The binder covers a surface of a STAS/SEC14 domain-containing protein from Colwellia where several loops meet the ends and flanks of neighbouring helices. The patch mixes exposed hydrophobic side chains with glycines, serines and threonines.

Target sequence: MESHGNYKIELVRNVVHIYPSGGFNEQGVQQLNEEIVKIAPLKIAWALLAHPQDSAGLTPEAVDEIVKFFNYISTLNCVAVGIEVSSTWQGILEKSIVGNVNIPVYINNDLSSFEHLIMQKLDRAK

Starting minibinder, 85 residues: SEEIIEVFDEIIDNLENNFDIDFVMKKGFYLSGILNDPKFSDVQSKLEEAFEKYDEKAEKDEEIKEKFKEKLIELRDEAKEILNQ

In silico complex, binder last:
């Protein structure tokens, strides 16, 4: 199966920022996850922050892959994840992810509602 | 392109036959993502409006489910028309 989805990724201090766009299948998420692990500062506390561009969506299988990944990076010093997503889709992502992942996952269409919480987690883990 | 129509049809079939709101919402989320080309921006916006308007209500009300289905068919036909241009 061919991977689907486009993304940009950057590391700013100890926060990995991803900018996904388009539709992601399981393989597209796996490819993005590999790139996150390559760039992340795995030896110190870090966080992941997703900023979907225009629109980004996930197959059901891709959502399952994301849950597995968040639990994996929690063992690699990731202390929090933020997902900036439209209010239309927030509920289904919360239902699929929250309660199934061992670190805080903040999901909201407004970055300012959770960005400080991520920074607080990073500060406390120093 | 062909995947856009296929995903629309998957959602519509689920609404008709074995309605599963979790499946519909997840497939709708994916569909919104693959409609990200600017030529589909109107269809994408209307799709999100439809999902926000009808979603959980369609689970409890057959008339609302039919309206949701009719809207999705309309949007699929709009997408199909765009693909043929």
């Amino acid at each position: 199966m061919e991977s689907h989805g486009n993304y940009k990724i950057e590391l700013v201090r100890n926060v990995v920022h991803i900018y996904p766009s388009g539709g992601f299948n399981e393989q597209g998420v796996q490819q993005l996850n590999e790139e996150i692990v390559k760039i992340a500062p795995l030896k110190i506390a870090w966080a992941l922050l997703a900023h979907p561009q225009d629109s980004a969506g996930l197959t059901p299988e891709a959502v399952d892959e994301i849950v597995k990944f968040f639990n994996y990076i929690s063992t690699l010093n990731c202390v929090a994840v933020g997902i900036e997503v439209s209010s239309t889709w927030q509920g289904i992502l919360e239902k699929s992810i929250v309660g199934n992942v061992n670190i805080p996952v903040y999901i909201n269409n407004d970055l300012s509602s959770f960005e400080h919480l991520i920074m607080q987690k990073l500060d406390r883990a120093k | 392109s062909e995947e856009i129509i296929e995903v629309f049809d998957e959602i519509i079939d689920n609404l008709e036959n074995n309605f599963d709101i979790d499946f519909v919402m997840k497939k709708g989320f994916y569909l919104s993502g693959i409609l990200n080309d600017p030529k589909f921006s109107d269809v994408q916006s209307k799709l999100e409006e439809a999902f926000e308007k009808y979603d959980e209500k369609a689970e409890k009300d057959e008339e609302i489910k039919e309206k949701f289905k009719e809207k999705l068919i309309e949007l699929r036909d709009e997408a199909k028309e765009i693909l043929n241009q």

At the start, the binder's second helix lay across this patch, with F29 against target A56, G57, L58, V85, W89 and L93, and Y30 against the adjacent loops. Its third helix reached target S55 and W89. All structures and binding outcomes here come from computation, not from experiments. Mutations always refer to the binder, and each candidate was made from, and compared with, the current lead.

## Candidate 1: F23Q

F23Q outperformed the starting design in silico and became the current lead. In the second helix, F23 had made no consistent contact, whereas glutamine rested against target P60. A flexible side chain may reach this proline more easily than a rigid ring.

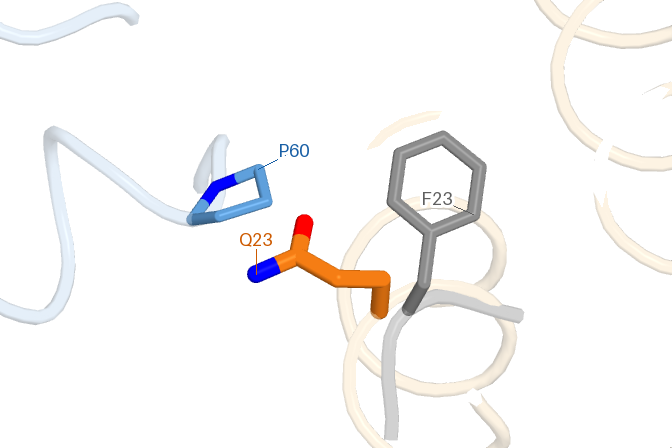
F23Q beside target P60, with the old side chain in gray, the new one in orange and target residues in blue. Here and below, any dashes link polar atoms that lie close in one sampled model; a bond that most other predictions lack is treated as absent in the text.

## Candidate 2: Y30F

Predicted affinity decreased with Y30F, so tyrosine stayed. Y30 had lain against target G23, F24, L58 and T59. Phenylalanine met P60 instead, and the binder shifted, taking its Q23, K26 and K27 off that proline. The tyrosine hydroxyl may help settle the ring among these loops.

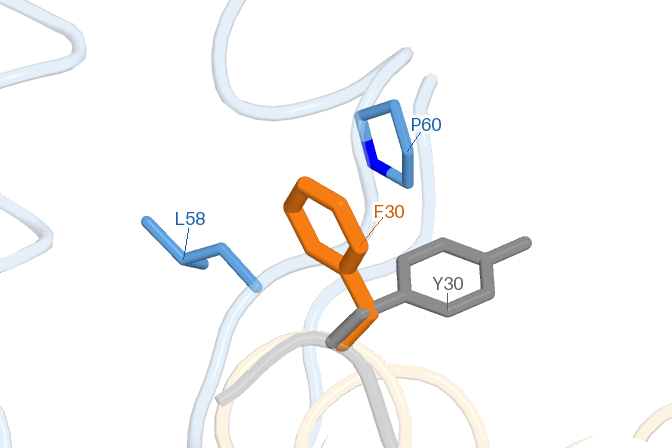
Y30F near target L58 and P60, with the old binder laid onto the new pose.

## Candidate 3: Q23L

With Q23L, predicted affinity increased, and this became the current lead. Leucine only grazed target P60, so closer packing there does not explain the gain. Elsewhere, binder E52 formed hydrogen bonds to the side chain and backbone of target T88, while binder E48 lost its bond to target W89. The benefit may have been indirect.

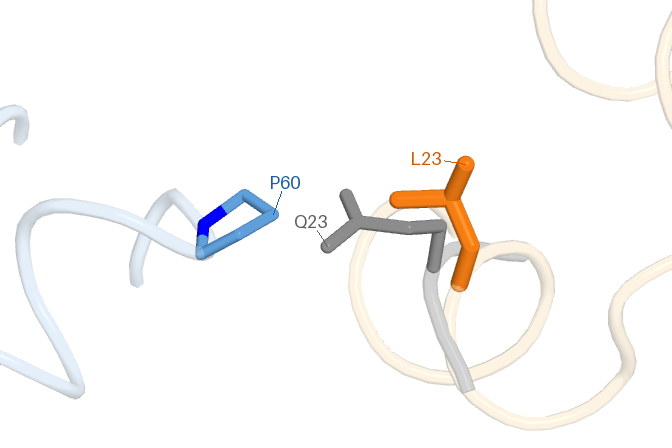
Q23L next to target P60.

## Candidate 4: L35F

L35F underperformed by a wide margin in silico and was dropped. L35, in the second helix, had hardly met target S55. F35 made a backbone hydrogen bond to it, but binder S32 lost its own, F29 left target V85, and N36 left target G22. The larger ring probably disturbed how the helix sat.

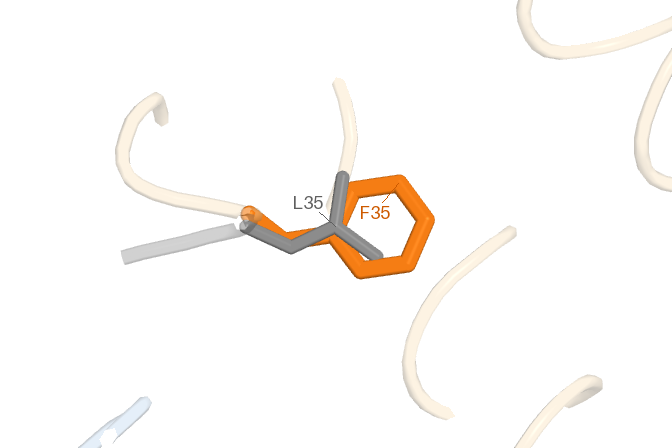
L35F, with no target residue close enough to be drawn.

## Candidate 5: G33L

G33L caused a large decrease in predicted affinity and was discarded. Binder G33 had formed a backbone-to-backbone hydrogen bond with target G23; with leucine, the complex could not be modelled reliably. Glycine lets two main chains approach closely, and a side chain here probably keeps them apart.

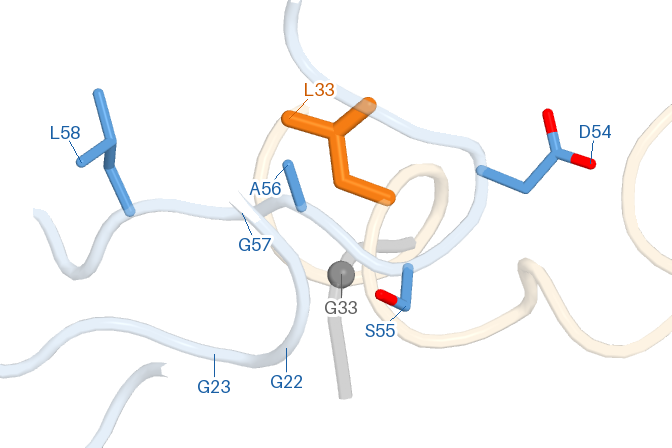
G33L with target G22, G23 and the stretch from D54 to L58.

## Candidate 6: E48S

Predicted affinity fell sharply with E48S, and the current lead kept glutamate. From the third helix, E48 had hydrogen-bonded to target S86 and T88. Serine merely brushed T88 and W89, and binder D22, M25 and F29 each lost a contact. It seems too short to reach the polar groups that the carboxylate engaged.

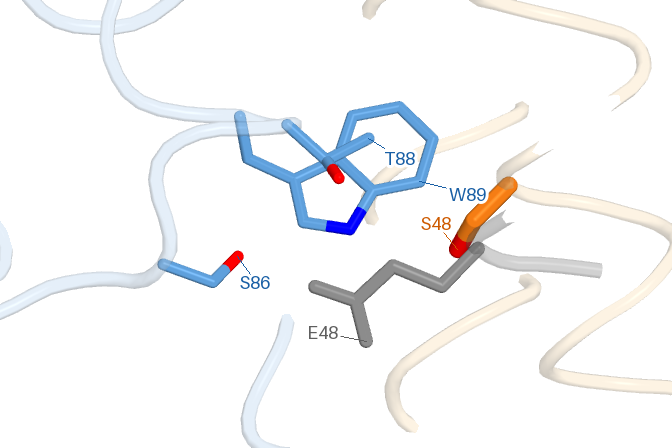
E48S facing target S86, T88 and W89.

## Candidate 7: S32W

S32W performed about as well as the current lead in silico and was not adopted. Binder S32 had touched target W89 and bonded through its backbone to S55. Tryptophan lost that bond but covered S55, A56 and W89, while binder D22 and K26 left target I92 and M25 left W89. Gains and losses apparently cancelled.

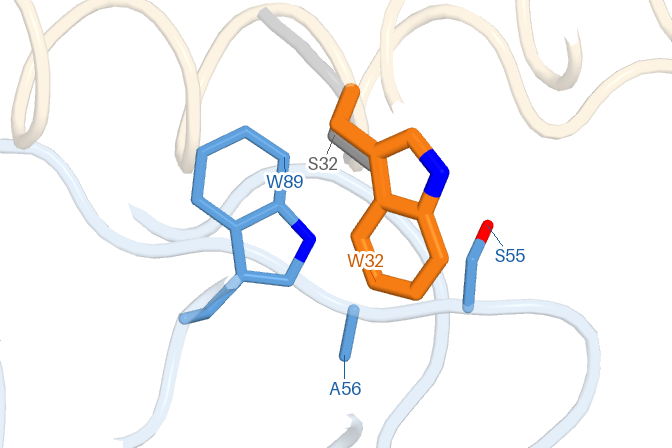
S32W against target S55, A56 and W89.

## Candidate 8: E3T

E3T underperformed in silico and was set aside. Neither residue at this first-helix position kept a stable contact with the target, so the contacts offer no explanation. Threonine favors helices less than glutamate does, which might have mattered.

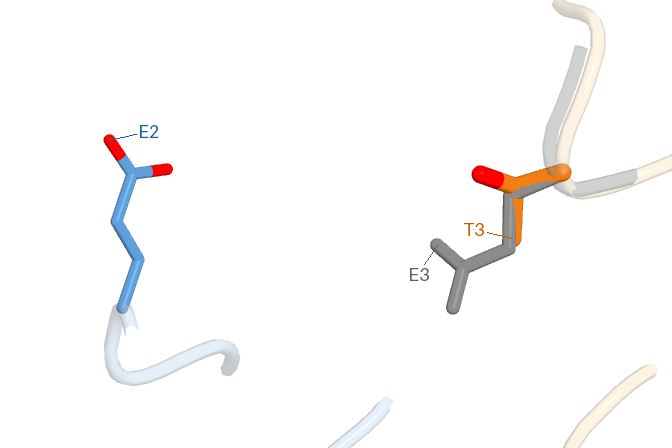
E3T and the nearby target residue E2.

## Candidate 9: G28Y

For G28Y, predicted affinity decreased steeply, so glycine remained. G28, in the second helix, had only skimmed target W89, and the tyrosine variant gave no dependable binding pose. There was probably no room for a ring beside the tryptophan.

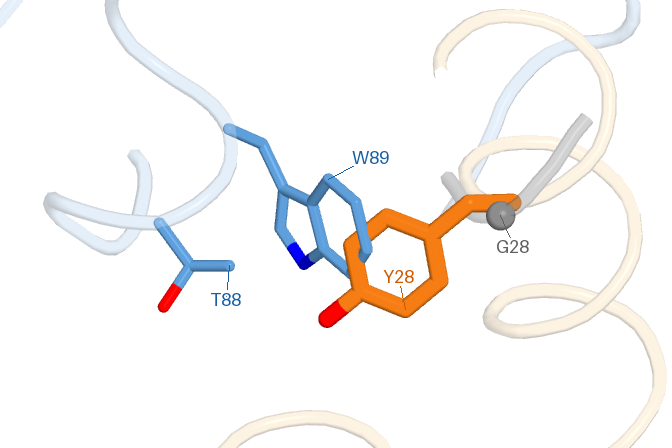
G28Y near target T88 and W89, with the variant laid onto the earlier design's pose.

## Candidate 10: E52D

E52D outperformed the current lead in silico and replaced it. The shorter third-helix side chain gave up the hydrogen bond to the backbone of target T88, but still bonded to and packed against that residue. Binder L23 now settled on target P60, F29 gained A56, and E48 regained its bond to W89. Aspartate may hold T88 at a distance that better suits the rest of the interface.

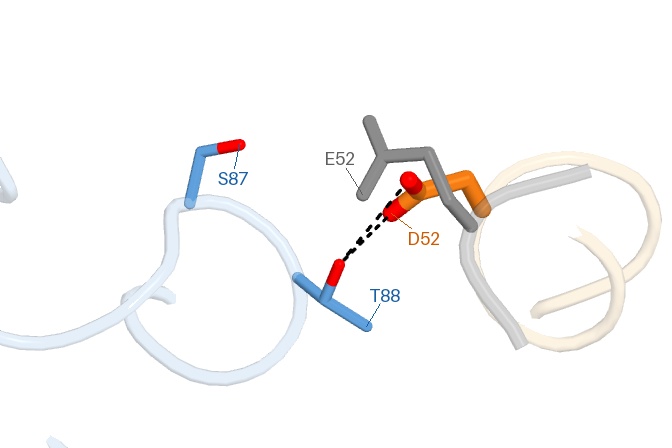
E52D beside target S87 and T88.

## Candidate 11: S32H

S32H decreased predicted affinity and was not kept. Histidine traded serine's backbone bond with target S55 for a bond to the backbone of D54, and contacted D54, S55 and W89. Meanwhile, binder E48 switched its bond from target W89 to T88, and D22 lost packing against I92 and K95. As with tryptophan, extra local contact came with losses farther away.

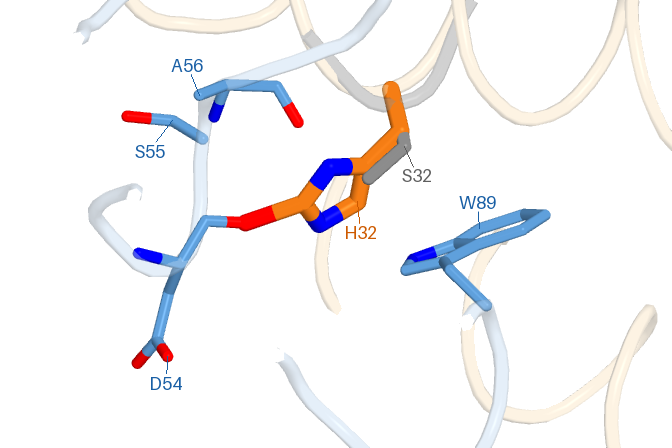
S32H among target D54, S55, A56 and W89.

## Candidate 12: Y30T

Y30T heavily underperformed in silico and was rejected. Threonine gave up tyrosine's contacts with target G23, L58 and T59 and met P60 instead. The binder shifted, gaining bonds to the backbone of target G57 and L58 but losing packing at its own D22 and L23. A short side chain presumably cannot replace the ring, even when it carries a hydroxyl.

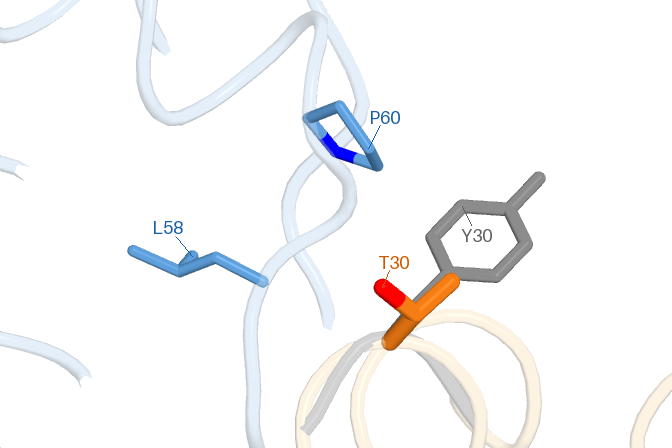
Y30T near target L58 and P60, with the old binder laid onto the new pose.

## Candidate 13: L23Q

Restoring glutamine with L23Q lowered predicted affinity greatly, so leucine stayed. L23 had been resting on target P60, which glutamine hardly reached, although binder Q44 gained a bond to target S55. Leucine's nonpolar branch plausibly suits the proline ring better. The gap was wider than in candidate 3, perhaps because leucine packed more closely once D52 was present.

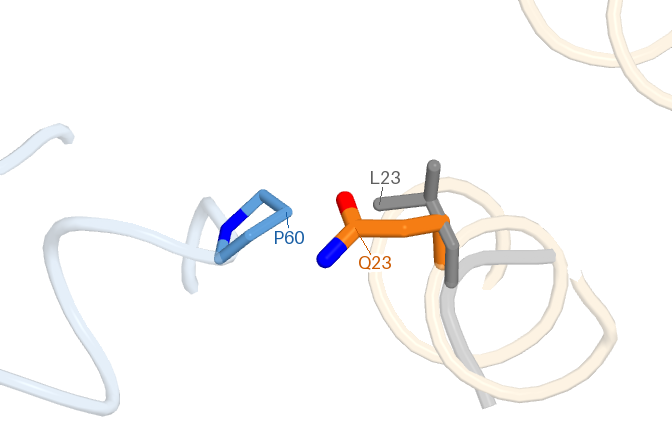
L23Q next to target P60.

## Candidate 14: K26L

Predicted affinity was essentially unchanged by K26L, and the current lead stood. Both lysine and leucine lay against target P60 and I92. This second-helix position seems to use the hydrocarbon part of its side chain, with little need for the charge.

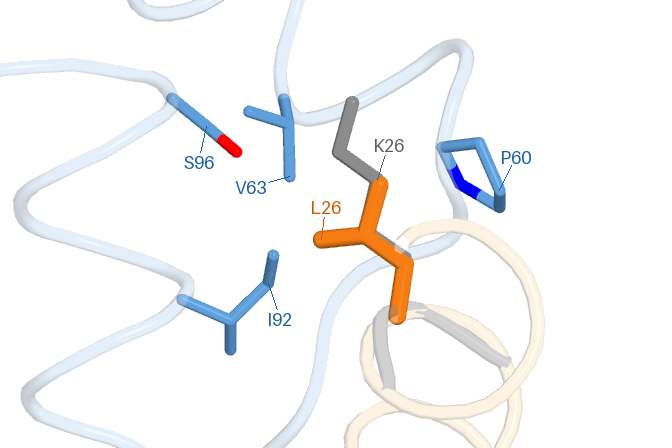
K26L with target P60, V63, I92 and S96.

## Candidate 15: Y30F

Y30F, now on the L23/D52 background, strongly underperformed in silico and was dropped again. This time phenylalanine kept tyrosine's contacts with target G23, L58 and T59 and added F24, while binder D22 lost packing against target K95. These changes hardly explain so large a decrease. The hydroxyl appears to matter, though no hydrogen bond from it was evident in the current lead.

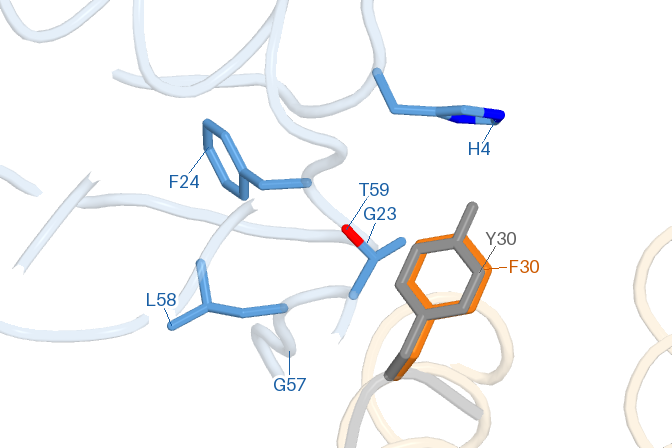
Y30F among target H4, G23, F24, G57, L58 and T59.

## Candidate 16: K27R

K27R roughly matched the current lead in silico and was not carried forward. Binder K27 had made only glancing contact with target P60, and arginine made no lasting one. A new bond from binder Y30 to target H4 brought no clear benefit. This peripheral position appears to accept either basic residue.

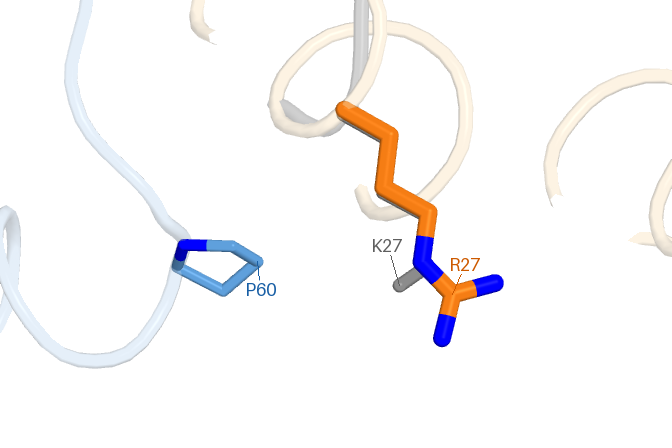
K27R near target P60.

## Candidate 17: I34L

I34L left predicted affinity about level, so isoleucine was retained. Both isomers, in the second helix, lightly touched target G22 and G23, and binder S32 gained a bond to target S55. With so little contact, the position of the branch probably mattered little.

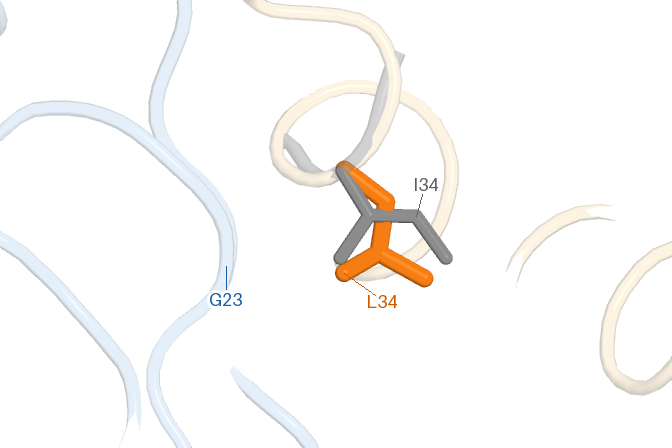
I34L beside target G23.

## What the target wants

Candidate 10 was the best overall, carrying F23L/E52D relative to the start. It far outperformed the starting design in silico, with a confidently predicted interface.

Final sequence: SEEIIEVFDEIIDNLENNFDIDLVMKKGFYLSGILNDPKFSDVQSKLEEAFDKYDEKAEKDEEIKEKFKEKLIELRDEAKEILNQ

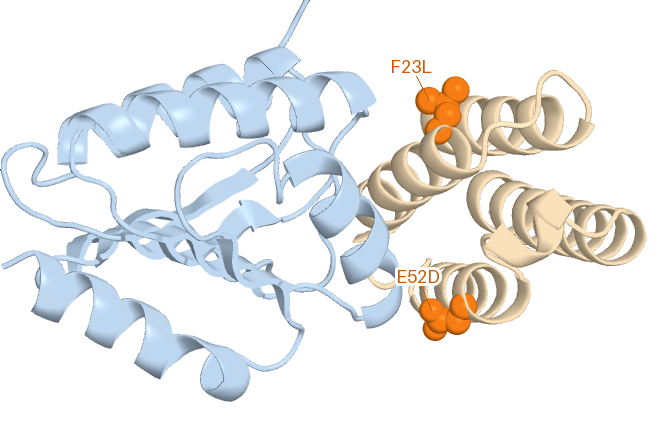
The final complex, with the target in pale blue, the binder in pale orange and the side chains that differ from the start as orange spheres.

The predictions favor a hydrophobic centre in which binder F29 lies against target A56 to L58, V85, W89 and L93, with M25 and F51 also covering W89. Binder D22 adds a salt bridge to target K95. These four positions were never mutated, so their importance is inferred from contacts alone. Position 30 needs tyrosine against the target's loops, in preference to phenylalanine or threonine. At target P60, leucine is favored at binder position 23, and either lysine or leucine serves at 26.

From the third helix, the models favor acidic side chains of suitable length: glutamate at 48 for target S86 and W89, and aspartate at 52 for target T88.

They argue against adding bulk at binder G28, G33 and L35, and against shortening E48 to serine. Larger residues at binder position 32 and conservative swaps at 27 and 34 offered no predicted gain. New contacts are best judged alongside what the rest of the interface loses.